Engineer: The target is 2-amino-4-hydroxy-6-hydroxymethyldihydropteridine diphosphokinase from Gammaproteobacteria.

Target sequence: MAEVFLSLGSNIDRQHNIHSGLNALAERFGELRLSPVYESEAVGFKGSPFFNLVVALHTALPVGELARALHDIERGHGRVRGEKKFASRTLDIDILTYDDAVGEVDGVKLPRGEILKHAFVLRPLADLAPETRHPENGRRYRELLAETDFKGQRLWQVPFRWPDGDITE

Starting minibinder: QEIDFEALPHATRQSLYAMGKHRDEVLKQGSAEQFRRVRAATEERDDSRGDEKEDAIELLDELIEEVEQ

Modelled complex:
Amino acid sequence: MAEVFLSLGSNIDRQHNIHSGLNALAERFGELRLSPVYESEAVGFKGSPFFNLVVALHTALPVGELARALHDIERGHGRVRGEKKFASRTLDIDILTYDDAVGEVDGVKLPRGEILKHAFVLRPLADLAPETRHPENGRRYRELLAETDFKGQRLWQVPFRWPDGDITE
Amino acid sequence: QEIDFEALPHATRQSLYAMGKHRDEVLKQGSAEQFRRVRAATEERDDSRGDEKEDAIELLDELIEEVEQ
Repeated sequence: MAEVFLSLGSNIDRQHNIHSGLNALAERFGELRLSPVYESEAVGFKGSPFFNLVVALHTALPVGELARALHDIERGHGRVRGEKKFASRTLDIDILTYDDAVGEVDGVKLPRGEILKHAFVLRPLADLAPETRHPENGRRYRELLAETDFKGQRLWQVPFRWPDGDITE
Repeated sequence: QEIDFEALPHATRQSLYAMGKHRDEVLKQGSAEQFRRVRAATEERDDSRGDEKEDAIELLDELIEEVEQ
């Protein structure tokens, strides 16, 4: 069984889509470990925030099959039929790490470069796995969080309950 | 929607999704020069998913084409 960390995000009907995405992940992969949920503002856009969190799970699926299963879950939450790409994203699921894998595996670049670039990824990842080391540079996530200045990247925790949660937004 | 085009070349992937979500407002307020700056910054990003970069470039090219018509 491989240990996998995922980044989840949504900027449309956020509580519903995150809640539904977590239900689909739990049904497919069993037990999930969740970070706190954060609200983040997209740089350059005031008042158009995302919900973001990190999820840990275990799977026997190879990277390529995992990526396909996650893509199918995204598609089940998408409104992309006949629309241009980037038009809207109800649920975004990205593989951050798959065990200690480094490099391109089944077309997936691991570890995901966004871990080191975006507070909306590193902050929840460090909350969930502070002592886990980044597969490429060997640094603990709590250390990376403490050393990195994410200028202009604002985020804050929000209340979120799952599997039984209030879907009010 | 308030948009800070000077911040966008330093933006995260979330800002590209926001540009798509608010396409009409982006076209109303933005210029081809601003979109080209974001496009250049996007090309230089070390993204984990190549399809995401391609989609972002396609969006930006469409925005440029539309405002230059």

Analyst: All structures and binding changes here are computed predictions, not laboratory measurements.

Engineer: What does R13K/L16F do in the binder's first helix?

Analyst: It is predicted to be beneficial and becomes the template. R13 forms salt bridges with target D92, D94 and E114, whereas K13 keeps only D94 in this model. F16, like leucine, rests against target F86. Pairing aromatic rings may help, but neither mutation is tested alone.

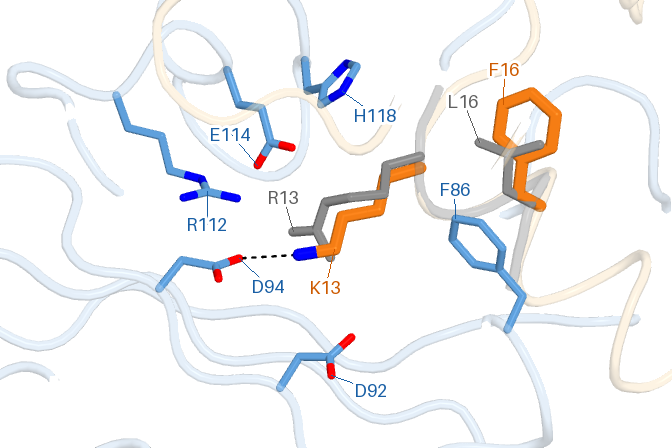
R13K/L16F near target F86, D92, D94 and E114, with old side chains gray, new ones orange and target residues blue. Dashes in these pictures mark polar contacts in a single prediction; some don't hold up in repeat predictions, and the text doesn't count them.

Engineer: And A18W/G50N on that template?

Analyst: It comes out behind in the prediction. W18 adds target S48 to alanine's contact with target F45, while loop residue N50 loses a faint touch on target K109. Binder Q1 also leaves F45, so the bulky ring may crowd that area.

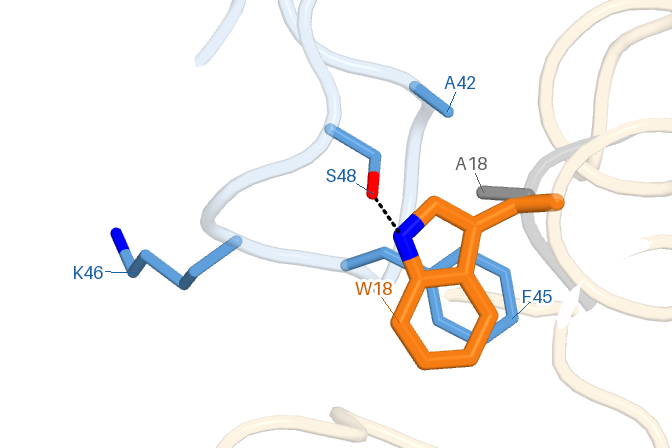
A18W beside target F45 and S48.

Engineer: What about the loop mutations Q1V/R49D?

Analyst: This design comes out ahead and is the new template. V1 gives up a hydrogen bond to the target's K46 backbone. D49 trades arginine's salt bridge with target E136 for one with target R112, and hydrogen-bonds to the neighboring G113 and E114 backbone. An acid plausibly suits that spot, though V1 may contribute.

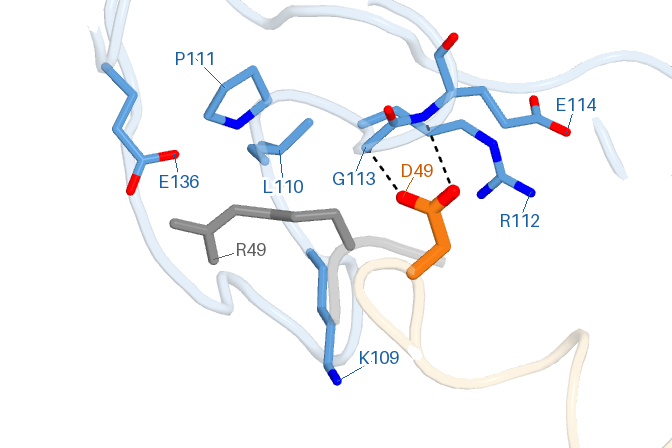
R49D among target R112, G113, E114 and E136.

Engineer: How does A18L/D47E fare?

Analyst: It is predicted to be deleterious. L18 reaches beyond target F45 to A42, S48 and F50, while E47 loses a marginal contact with target K109. Binder K13's salt bridge to target E114, present in the current template, disappears. The larger leucine may shift the helix.

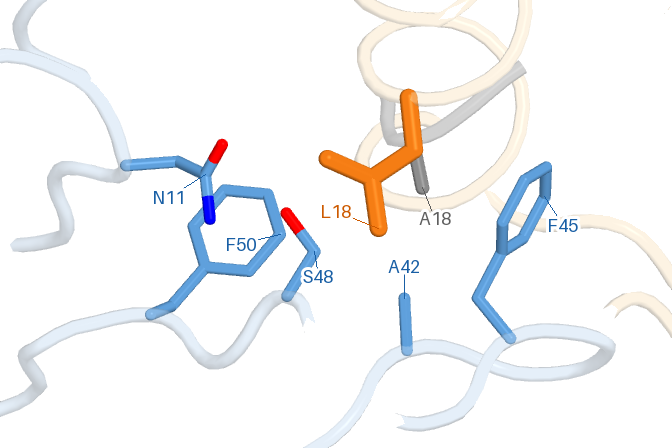
A18L with target A42, F45, S48 and F50.

Engineer: And Q14N/A18M, both in the first helix?

Analyst: The prediction puts it far behind. Q14 hydrogen-bonds to target S40 and N52, and the shorter N14 reaches neither. M18 touches the same residues as leucine did. Lost bonding, added bulk or both could be responsible.

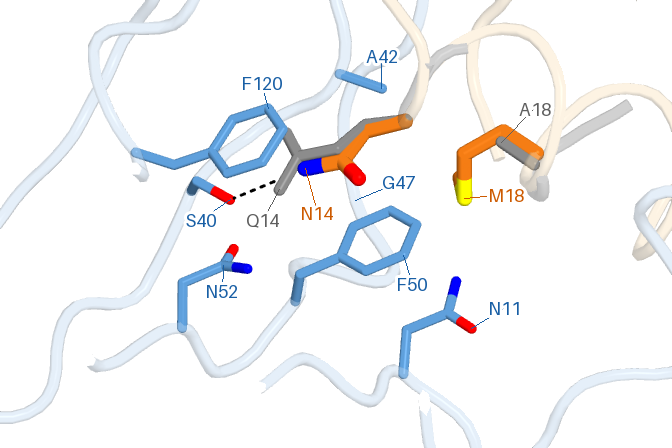
Q14N/A18M near target S40, A42, F50 and N52.

Engineer: What happens with K13H/Y17S?

Analyst: The predicted effect is deleterious. Both new residues hydrogen-bond to target D92, but H13 lacks lysine's salt bridges to target D92, D94 and E114. S17 keeps target F50 while losing tyrosine's packing against K85, F86 and R89. The new bonds seem a poor exchange for charge and a large ring.

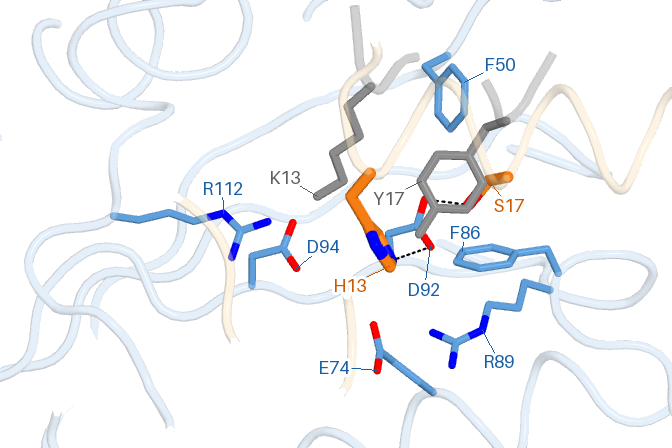
K13H/Y17S with target F50, F86, R89, D92 and D94.

Engineer: What about V1F/L59K?

Analyst: It falls far behind, with no reliable binding arrangement predicted. In the template, V1 only grazes target F45, K46 and S48, and L59 in the third helix grazes target F86. Such light contacts don't explain the drop.

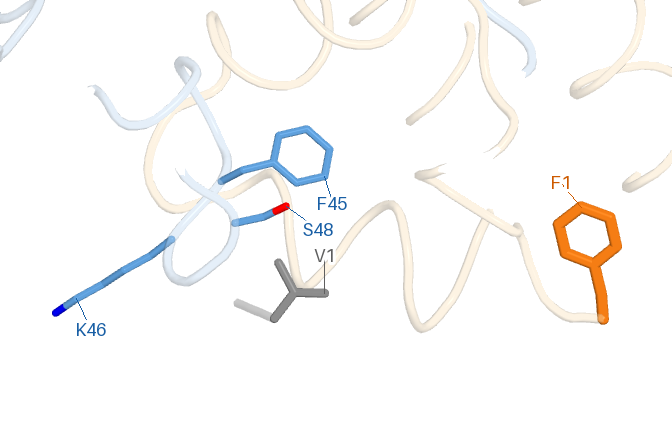
V1F laid onto the template's pose, near target F45, K46 and S48.

Engineer: And Y17H/L59V?

Analyst: This pair is predicted to be deleterious. H17 hydrogen-bonds with target N11, R89 and D92 but loses tyrosine's contact with K85 and F86, although binder V59 now sits against F86. The smaller ring may cover this surface less well.

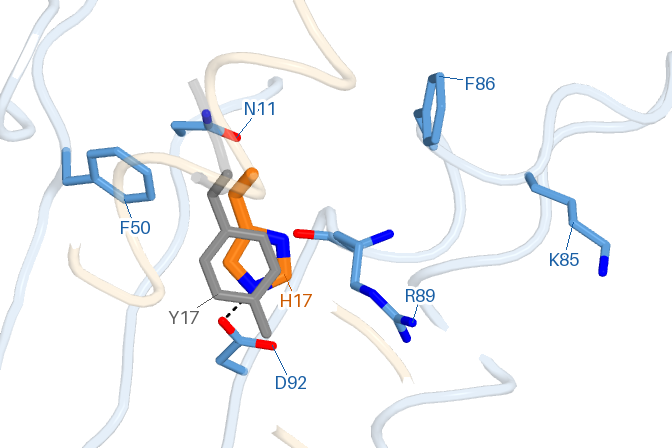
Y17H among target N11, F50, F86, R89 and D92.

Engineer: How about D4L/A11L in the binder's opening loop?

Analyst: It is predicted to be strongly deleterious. L4 keeps the backbone hydrogen bond with target G44, and L11 meets target V43 more fully than alanine. However, binder L8 loses target G44 and F45, suggesting a disturbed loop.

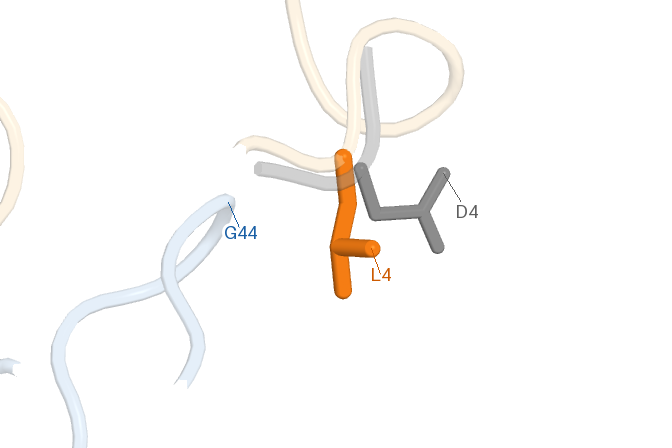
D4L beside target G44.

Engineer: And D4G/A11Q at the same positions?

Analyst: That also lands far behind in the prediction. G4 retains the backbone bond but no longer packs against target G44, while Q11, like alanine, just brushes target V43. Aspartate may support the loop's shape, or position 11 may need to stay small.

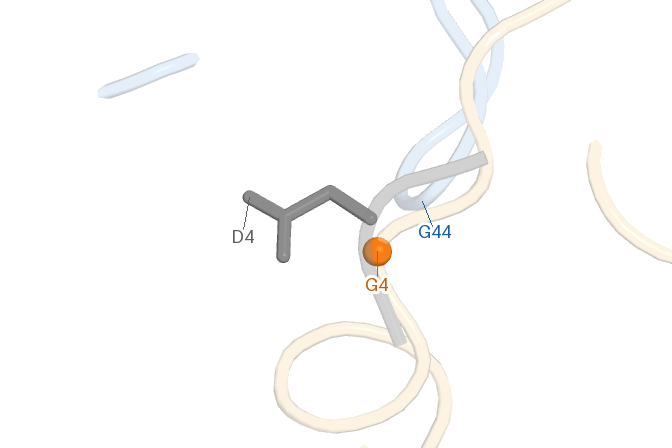
D4G beside target G44.

Engineer: What does E2Q/E62Q do?

Analyst: Its predicted effect is strongly deleterious. Q2 preserves the contacts with target K46, but Q62 in the third helix loses the salt bridge to target K84. Binder D49 also loses packing against target R112. Removing acids near these lysines may reduce electrostatic attraction.

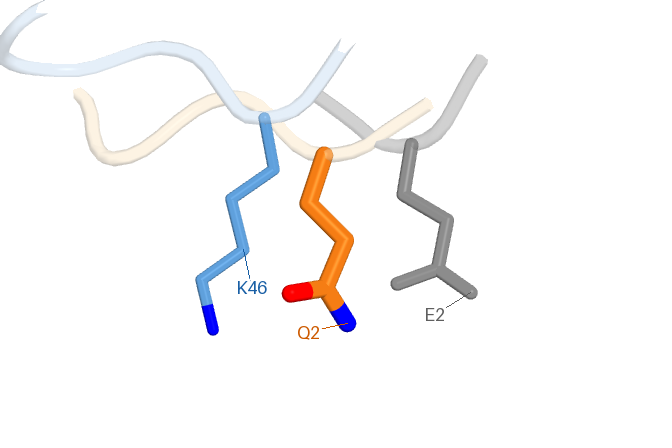
E2Q next to target K46.

Engineer: And Q14N/H22N?

Analyst: It comes out far behind in the prediction. N14 keeps the hydrogen bond to target N52 but loses S40. N22 touches target F45 instead of bonding to target S48 as histidine does. Both changes may loosen the first helix's polar anchoring.

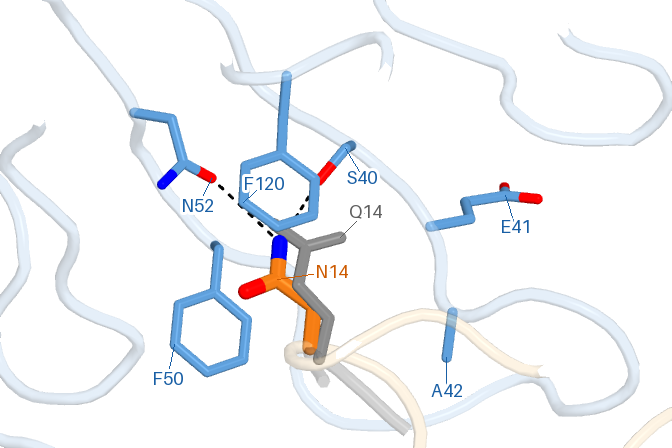
Q14N with target S40, F50, N52 and F120.

Engineer: What about D49W/E62W?

Analyst: The pair is predicted to be deleterious. The salt bridges to target R112 and K84 vanish, W49 only skims target E114, and W62 finds no lasting partner. Large rings appear to be poor substitutes for acids here.

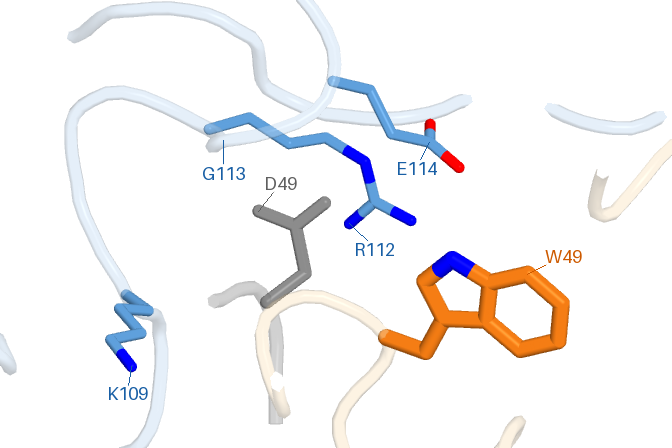
D49W near target R112, G113 and E114.

Engineer: How does T12E/E58Y fare?

Analyst: It comes out ahead in the prediction and becomes the template. E12, just before the first helix, keeps threonine's contact with target H118 and adds V43. Y58 in the third helix still lies against target K84, though both its position and binder E62 lose their salt bridges to that lysine. Better packing may compensate, but the credit can't be divided.

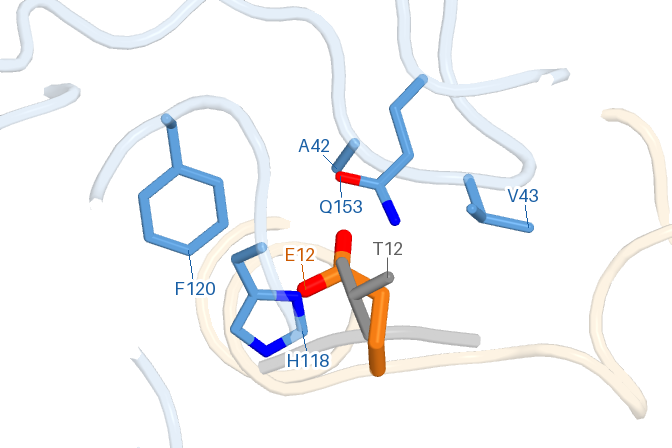
T12E near target V43 and H118.

Engineer: And E12S/Y17A from there?

Analyst: It is predicted to be strongly deleterious. S12 loses target V43 and scarcely reaches H118. A17 leaves only glancing contacts where tyrosine spans target F50, K85, F86, R89 and D92. Both truncations probably sacrifice useful packing.

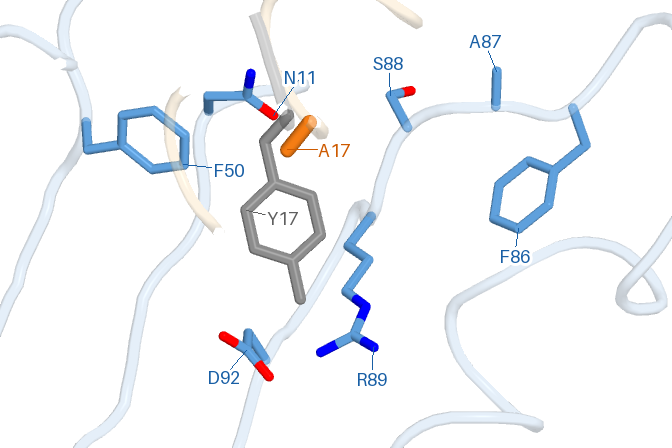
Y17A among target F50, F86, R89 and D92.

Engineer: What happens with A11E/D55N?

Analyst: The prediction places it far behind. E11 loses alanine's light touch on target V43, while N55 in the third helix still packs against target K85 and F86. Binder D49 loses contacts with target R112 and G113, but the local changes don't readily explain so large an effect.

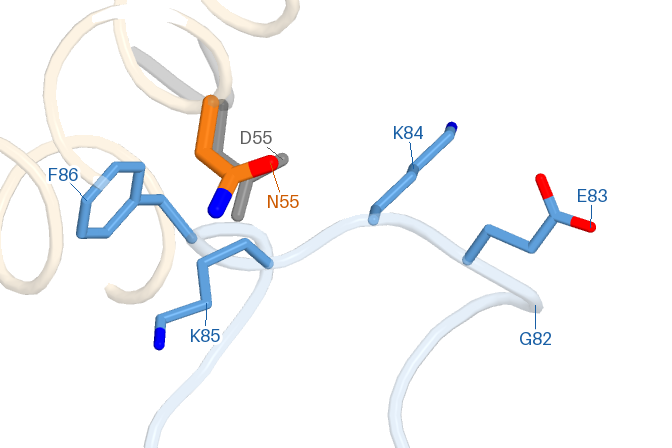
D55N beside target K85 and F86.

Engineer: And E2R/Q14N?

Analyst: This design is predicted to be deleterious. R2 keeps the backbone bond and packing with target K46 despite the charge reversal. N14 retains its packing but loses the bonds to target S40 and N52. Every Q14N design loses the S40 bond, suggesting that glutamine's reach matters.

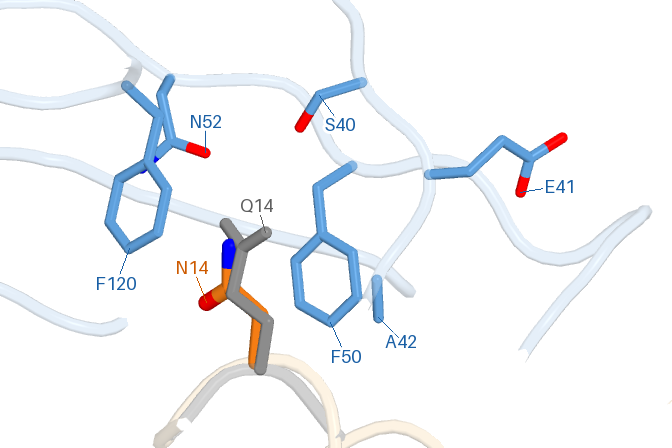
Q14N near target S40, A42 and N52.

Engineer: What about I3H/F16V?

Analyst: It comes out far behind, and the prediction cannot place the binder with confidence. The template's I3 and F16 lie against target F45 and F86, respectively. A more polar residue at 3 and a smaller one at 16 could weaken both hydrophobic patches.

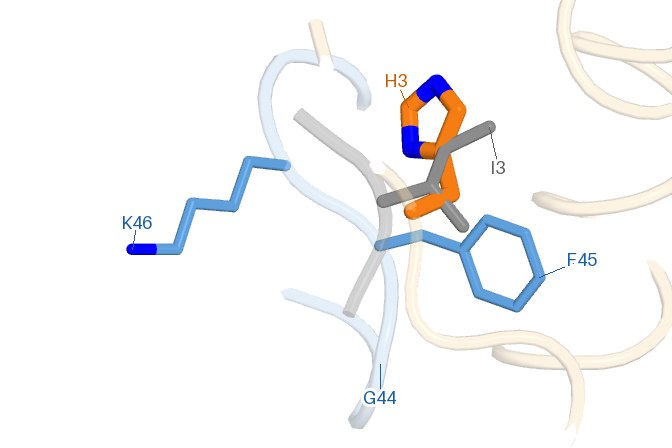
I3H near target G44, F45 and K46.

Engineer: Which design is best overall?

Analyst: The one carrying Q1V/T12E/R13K/L16F/R49D/E58Y. It is predicted to be far ahead of the start, with a confidently modelled interface.

Final sequence: VEIDFEALPHAEKQSFYAMGKHRDEVLKQGSAEQFRRVRAATEERDDSDGDEKEDAIYLLDELIEEVEQ

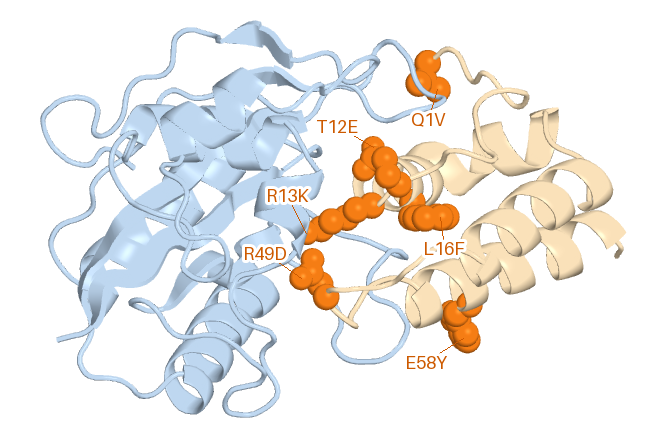
The final complex, with the target pale blue, the binder pale orange and side chains that differ from the start as orange spheres.

Engineer: What does this target want from a binder?

Analyst: The mutations come in pairs, so preferences at single positions are inferences. The predictions favor hydrophobic cover for target F45, supplied by binder I3, L8, A18, M19 and V26, and aromatic residues at binder positions 16 and 17 against target F86. They favor glutamine at 14, long enough to reach target S40 and N52, and lysine at 13, facing target D92, D94 and E114. Aspartate at 49 complements target R112, while glutamate at 12 and tyrosine at 58 together suit the surfaces at target V43, H118 and K84.

Binder E2 and D4 bond through their backbones to target K46 and G44, yet designs replacing them fall behind even when those bonds survive. The predictions also disfavor designs that enlarge binder A11 or A18, shorten Q14, shrink Y17 or remove the acids at 55 and 62. Extra contact alone is no reason to add bulk, especially beside target F45.